# Designing a minibinder for an HTH deoR-type domain-containing protein

The target is an HTH deoR-type domain-containing protein from Lactobacillaceae.

Target sequence: MLLYYRKVMKVLAEERQQMILQMLKENKVVKLQEICEKSGCSESSARRDFQLLEEKNLLVRVHGGAKIKYSLSSEPDMSGKATRNTSEKNAIAHAAAKHIQQDDVIYLDAGTSTLAMVQYLEPEQNLTVVTNGVMHASMLADKDIRTILIGGELKNTTKAIVGVEAINSLKQYRFNKVFMGMNGIHPRYGYTTPDPNEAAVKQVAMEQSEQCYVLADHTKFDEVSFVKVADVSKARIITTQLFPKLSSQYNKQTTIQEVEK

Starting minibinder: SLSFATRRLLSNVHDVLYANGLDKDDPPAVPTIELKGDRAIVVVRPDVSRRVRRQLRRAFRRNGKKRVDIRFAPEGQ

A model of the two together, with the target as the first chain:
Amino acid sequence: MLLYYRKVMKVLAEERQQMILQMLKENKVVKLQEICEKSGCSESSARRDFQLLEEKNLLVRVHGGAKIKYSLSSEPDMSGKATRNTSEKNAIAHAAAKHIQQDDVIYLDAGTSTLAMVQYLEPEQNLTVVTNGVMHASMLADKDIRTILIGGELKNTTKAIVGVEAINSLKQYRFNKVFMGMNGIHPRYGYTTPDPNEAAVKQVAMEQSEQCYVLADHTKFDEVSFVKVADVSKARIITTQLFPKLSSQYNKQTTIQEVEK
Amino acid sequence: SLSFATRRLLSNVHDVLYANGLDKDDPPAVPTIELKGDRAIVVVRPDVSRRVRRQLRRAFRRNGKKRVDIRFAPEGQ
Repeated sequence: MLLYYRKVMKVLAEERQQMILQMLKENKVVKLQEICEKSGCSESSARRDFQLLEEKNLLVRVHGGAKIKYSLSSEPDMSGKATRNTSEKNAIAHAAAKHIQQDDVIYLDAGTSTLAMVQYLEPEQNLTVVTNGVMHASMLADKDIRTILIGGELKNTTKAIVGVEAINSLKQYRFNKVFMGMNGIHPRYGYTTPDPNEAAVKQVAMEQSEQCYVLADHTKFDEVSFVKVADVSKARIITTQLFPKLSSQYNKQTTIQEVEK
Repeated sequence: SLSFATRRLLSNVHDVLYANGLDKDDPPAVPTIELKGDRAIVVVRPDVSRRVRRQLRRAFRRNGKKRVDIRFAPEGQ
């Protein structure tokens, strides 16, 4: 087999770097060993790829791997979030729904992770569901579940209702359980989200509950957005399997429920 | 199309060239490699040092090539 070395190595490096970026897009984190196992490259080559991609601002290196780089002020819209990690969101949502008891009064936060919970709710549970999510309210109504959609200003990108009217309405309720989405989960900075108006609604909803659950995929961990919603200890976290070192940073402050995809 | 073992070998060859500042040379420090079983024919640029050629031979041997033949490229390749 005759190989024109520089041409072959250029193709292999390009393929490997695109694989790294695609794995980050899908999973938000990649381990060094995963790259070596899938591509056949040396650890030295994989580390150089991570360094090059970090220099281009396409990822952030961590011990033993790399993670996706987020802006503090950026957030995906509902359409983009709805199509990402669908099987992971369904597994998390199914596990979250199992915490709901007969006759519960619950709050569902707007977001694609909590929207996936609605498929597992049944009218026979005799629930009352309060939500700031327009999509959530529509789907709950289709299932004949007693639904209260809080009023206020609609934020187009997240399809969440926010504002003073929403906050004042929420303050009048007590919830048995609340199910929340977050953009960032950090052991020191807590639960965070980019929009102050959404953060305010999330803060009040969590204050009005006996038990708080945060639904988040692995990509939300060690991330910080602009506005703090609560300390990590305020909620239990429902997620897919995490790196052991990552989960150990949080286990002292709260319960992490890791589900299989 | 390239086997995992071949990709590993090429990555280790790249490590040698990178460590010696030769990975981005034009013309290439290693224009061609021919692989057949445990045999490798490695063409190198004439100015590649004896030290680097020994490192290359070692990298091929560590990756299952028992017969390594290092040849010089014609001038201007």

All structures and binding effects here are computed estimates, and only experiments could confirm them.

## The first helix and nearby positions

What does L2G/R8W/D25Q do to the starting design? Binder L2 rests against target M1 and L12, R8 grazes target G40, and the backbone of D25 hydrogen-bonds to target R6. The variant is predicted to destabilize the complex severely, and no reliable binding mode emerges. Glycine removes a hydrophobic side chain and tryptophan adds bulk, but their effects cannot be separated.

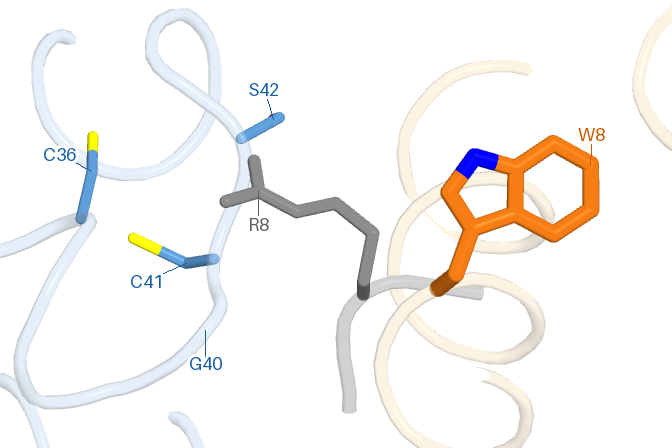
R8W, overlaid on the parent's pose near target C36, G40, C41 and S42, with the old side chain gray, the new one orange and target residues blue. The close-ups each come from a single predicted structure, whose polar contacts are dashed; the description keeps to bonds found in a majority of the models.

How does F4R/V43T fare, given that binder F4 lies against target E37, S39 and G40 while V43 makes no lasting contact? This pair is predicted to destabilize the complex. R4 hydrogen-bonds to the backbone of target E37 but gives up the ring's packing, T43 stays off the interface, and binder D26 loses its salt bridge to target R6. One hydrogen bond may be poor compensation for a flat aromatic surface.

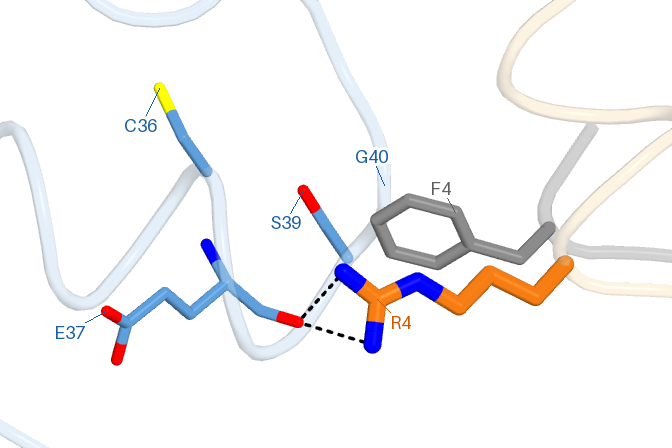
F4R beside target E37, S39 and G40.

Binder R7 touches target L12 and forms a salt bridge with E15, while binder I33 pairs with the backbone of target L3 and touches Y5. What follows from R7Y/I33V? A large destabilization is predicted, with no dependable placement of the binder. Tyrosine removes a positive charge and valine shortens a hydrophobic side chain, and either could matter.

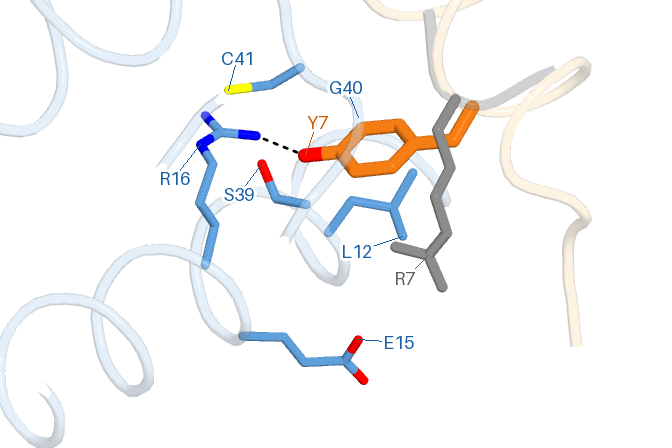
R7Y near target L12, E15 and R16.

And R7N/P28Q, which changes the same arginine along with a loop proline lying against target R6? It too is predicted to destabilize the complex greatly, leaving the binding mode uncertain. Asparagine may be too short to cover target L12, or the loop may need proline's rigidity.

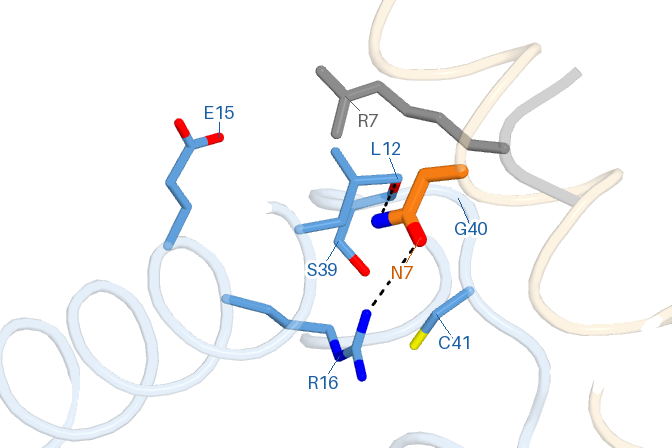
R7N near target L12, E15 and R16.

## The loop, the strand and the helix facing them

Does D25H/T32L make a difference? Binder D25 holds target R6 through its backbone, and T32, on the first strand, sits against target L2 and Y4. The predicted stability is essentially unchanged, so the parent sequence, the best design so far, stays. Both new residues keep those contacts, although binder V13 no longer touches target Y5. A backbone hydrogen bond can survive a change of side chain, which may explain the tolerance at position 25.

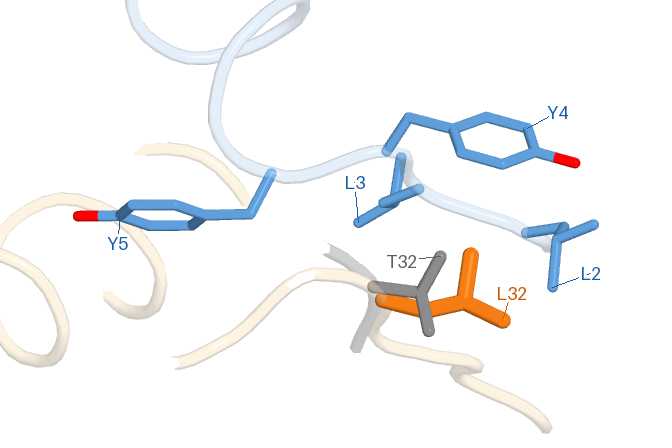
T32L alongside target L2, L3, Y4 and Y5.

What about R8H/D15E/P28K? Binder R8 skims target G40, D15 hydrogen-bonds to target S42 and forms a salt bridge with R48, and P28 touches target R6. The complex is predicted to be strongly destabilized, and the binder finds no convincing position. Glutamate's extra carbon might misplace the charge, and lysine might repel target R6, but neither idea is tested alone.

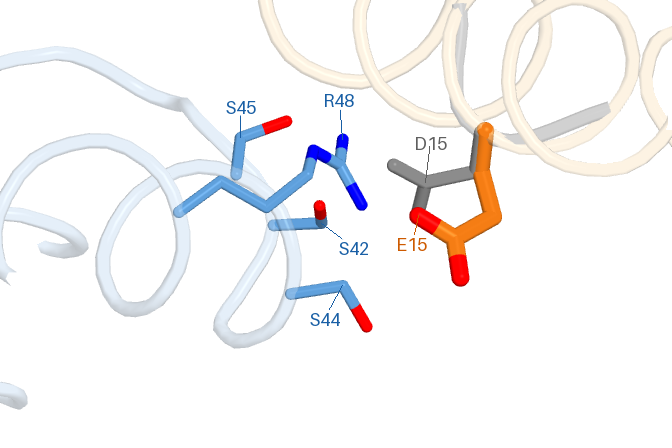
D15E, overlaid on the parent's pose, near target S42, S45 and R48.

Where does R7K/V30L lead, with binder R7 contacting target L12 and E15, and V30 leaning on target Y5? It is predicted to stabilize the complex and becomes the parent sequence. K7 still covers target L12, and L30 still meets Y5. The salt bridge to target E15 disappears, as does the one from binder D26 to target R6, so neither appears essential. Leucine may fit the tyrosine ring better, though the contacts do not explain the gain.

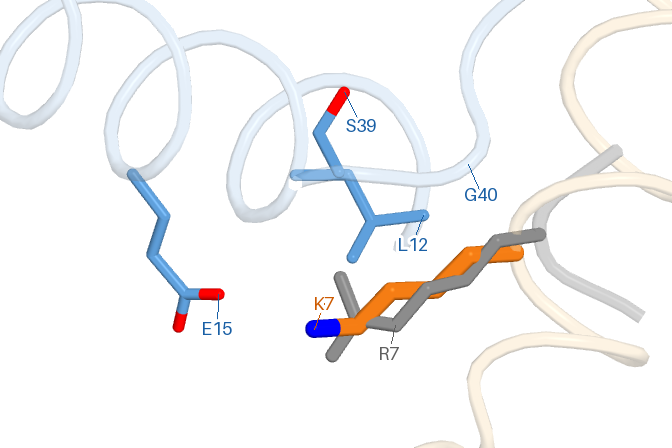
R7K beside target L12 and E15.

Binder P31 forms a backbone-to-backbone hydrogen bond with target Y5, and T32 lies on target L2 and Y4. What happens with P31V/T32I? The prediction is a sharp destabilization, with no trustworthy arrangement of the two chains. Proline may hold the backbone in shape for strand pairing, although this variant alone cannot tell the two mutations apart.

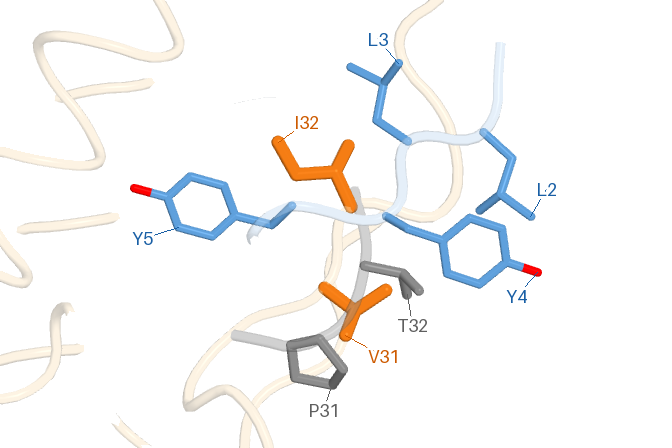
P31V and T32I, overlaid on the parent's pose, along target L2, L3, Y4 and Y5.

How does the complex respond to H14Q/D23E/T32I? Binder H14 hydrogen-bonds to target Y5 and touches M9, D23 has no persistent partner, and T32 contacts target L2 and Y4. This variant is predicted to stabilize the complex greatly, and all three mutations enter the parent sequence.

Q14 keeps only the contact with target M9, and I32 only that with Y4. E23 now lies against target Y5, hydrogen-bonds to it, and bonds to R6 through its own backbone. Glutamate's longer reach plausibly helps, though the credit belongs to the set. Since T32I is accommodated here, P31V becomes the likelier cause of the previous loss.

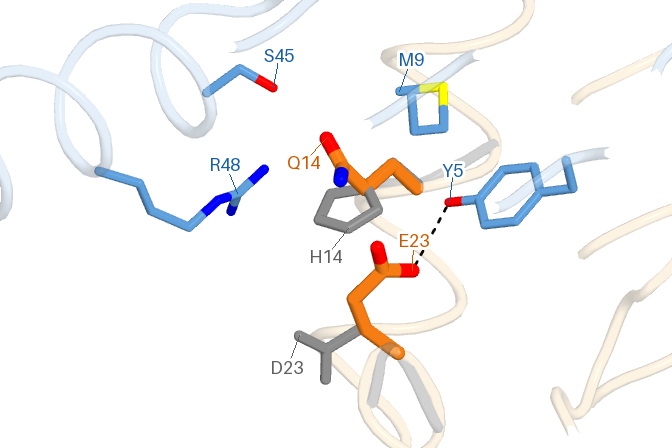
H14Q and D23E with target Y5, M9, S45 and R48.

## The middle of the helix and the strand pairing

What comes of S11H/K24M/L35I? Binder S11 touches target C41 and hydrogen-bonds to S42 and S45, K24 brushes target R6, and L35 pairs with the backbone of target M1 while touching L3. A major destabilization is predicted.

H11 meets target M9 and C41 and hydrogen-bonds to R16, but serine's bonds are gone, even as binder Q14 picks up target S45. M24 remains marginal, and I35 keeps its backbone bond but loses target L3. The likely costs are a disrupted polar network and poorer packing at the strand's end.

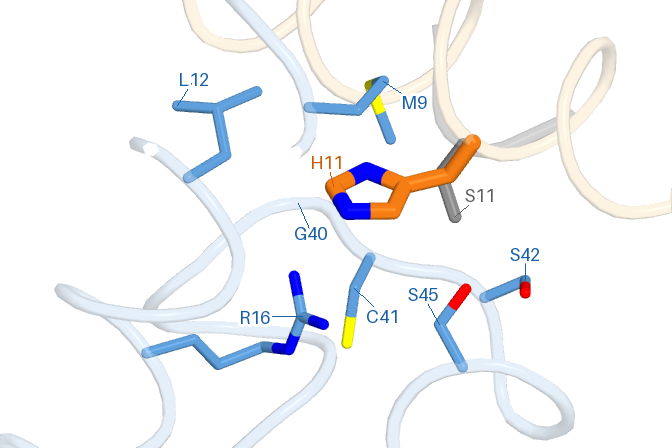
S11H among target M9, R16, C41, S42 and S45.

Binder N12 only just reaches target S42, whereas E23 engages target Y5 and R6. What is the effect of N12D/E23D? The variant is predicted to destabilize the complex. Neither aspartate holds a lasting contact. Position 23 keeps its charge but loses its partners, which suggests that length matters there, although N12D may contribute.

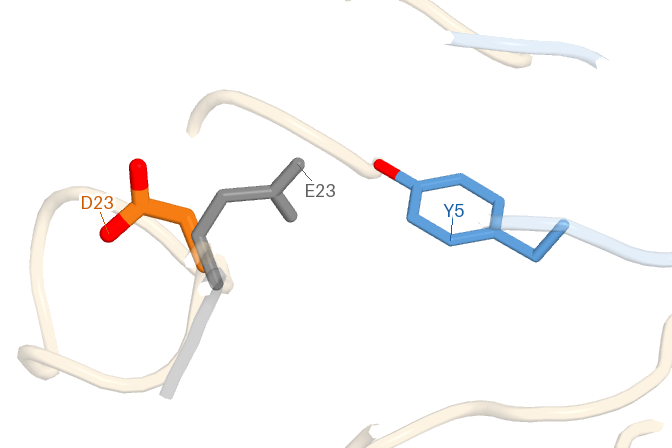
E23D near target Y5.

Can leucine and isoleucine trade places, as in L17I/I33L? Binder L17 rests on target Y5, and I33 pairs with the backbone of target L3. The exchange is predicted to destabilize the complex substantially.

I17 still touches target Y5, but L33 loses the backbone bond and meets target V8 instead. Some new contacts form around target Y5 and R6, while binder L2, F4 and L10 lose target M1, E37 and L3, respectively. Isoleucine branches close to the backbone and favors strands, while leucine favors helices, so the exchange may unsettle both.

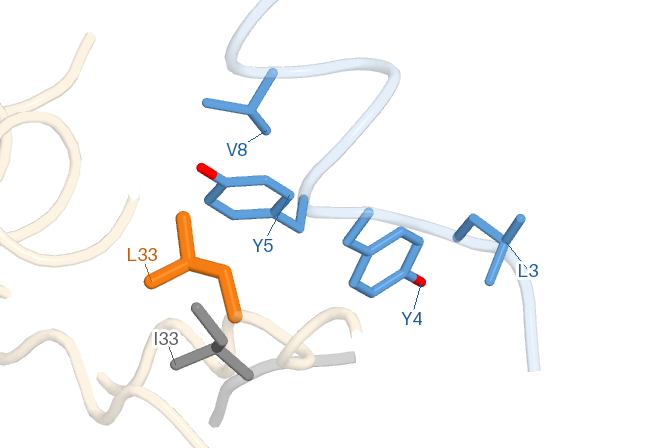
I33L near target L3, Y4, Y5 and V8.

What should we expect from S11H/L30I/I33Y? Binder S11 bonds to target S42 and S45, L30 touches target Y5, and I33 pairs with target L3. The complex is predicted to be far less stable, and its geometry cannot be settled. Histidine and tyrosine may both be too bulky, consistent with earlier losses involving positions 11 and 33, but no mutation is isolated.

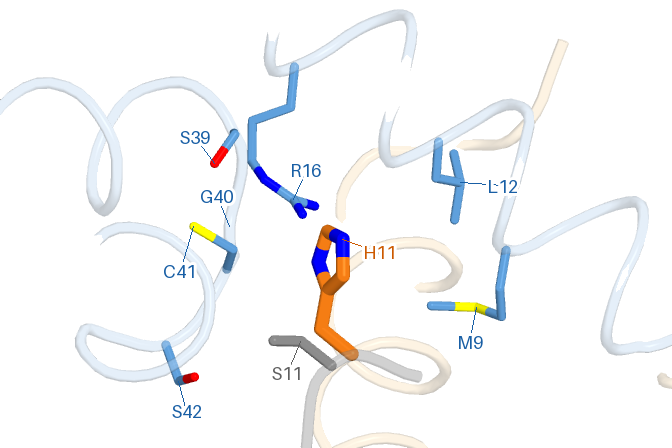
S11H near target M9, R16, C41 and S42.

Binder R8 lightly contacts target G40, D25 bonds to target R6 through its backbone, and L35 engages target M1 and L3. How does R8W/D25E/L35T turn out? It is predicted to destabilize the complex heavily.

W8 gains a backbone bond with target G40 and lies against C41 and S42, and binder V13 and Q14 add contacts too. However, E25 scarcely reaches target R6, and T35 keeps its backbone bond but loses target L3. Binder F4, P28 and L30 also lose target S39, R6 and Y5, respectively. The new contacts apparently cannot offset this scattered loosening.

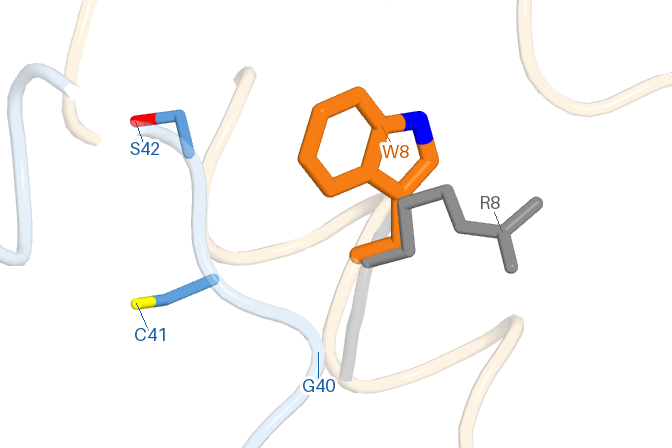
R8W beside target G40, C41 and S42.

What does Q14L/Y18E bring, when binder Q14 touches target M9 and Y18 lies against target R48? A pronounced destabilization is predicted. L14 keeps target M9 and adds a backbone bond to Y5, and E18 forms a salt bridge with target R48. Binder L10 and V13 now contact target Y5, but E23 loses its hold on that residue, and binder L2 loses target L12. Displacing E23, or removing an aromatic ring from beside the arginine, may outweigh the new charge pair.

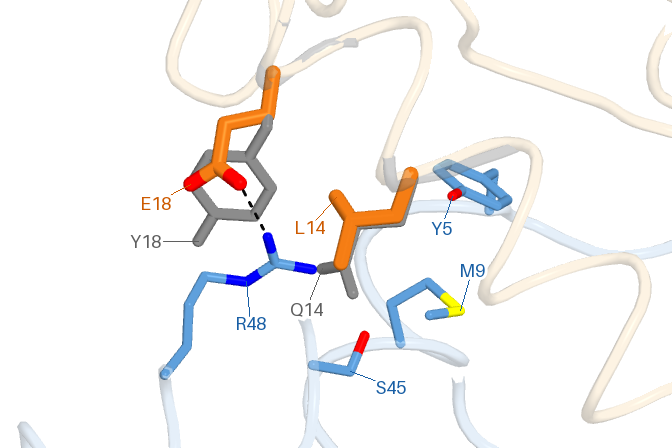
Q14L and Y18E with target Y5, M9, S45 and R48.

## What this target wants from a binder

The best design overall carries R7K/H14Q/D23E/V30L/T32I. It is predicted to form a far more stable complex than the starting design, with a confidently modelled interface.

Final minibinder: SLSFATKRLLSNVQDVLYANGLEKDDPPALPIIELKGDRAIVVVRPDVSRRVRRQLRRAFRRNGKKRVDIRFAPEGQ

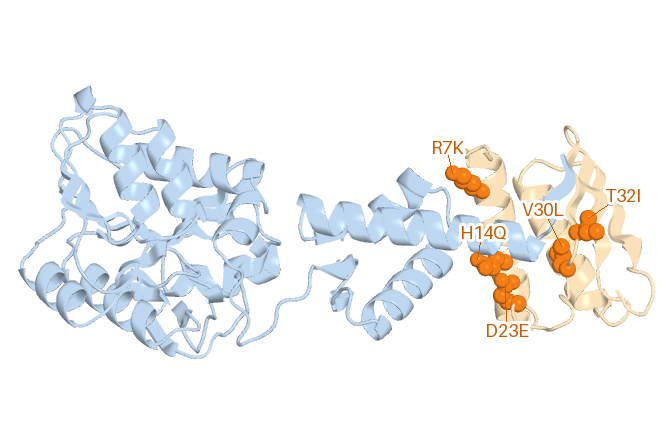
The whole final complex, with the target pale blue, the binder pale orange and side chains that differ from the start as orange spheres.

The predictions favor backbone pairing of binder P31, I33 and L35 with target Y5, L3 and M1. They favor keeping proline at 31, isoleucine at 33 and leucine at 35, while position 32 accepts threonine, leucine or isoleucine. Target Y5 suits hydrophobic neighbors at binder L17 and L30, plus a long hydrogen-bonding side chain at E23. Target R6 is held by binder P28 and the backbones of E23 and D25.

Along the helix, the favored pattern places binder L2, L10, Q14 and the long side chain of K7 over target M1, L3, M9 and L12, with aromatic F4 against target E37, S39 and G40. Small, polar S11 and short, acidic D15 serve target S42, S45 and R48, with binder Y18 lying against the arginine.

Since the mutations come in groups, these preferences remain inferences. The predictions disfavor bulk at binder positions 11 and 33, shortening E23, and replacing F4 or Y18 with charged residues, even when that creates a new hydrogen bond or salt bridge.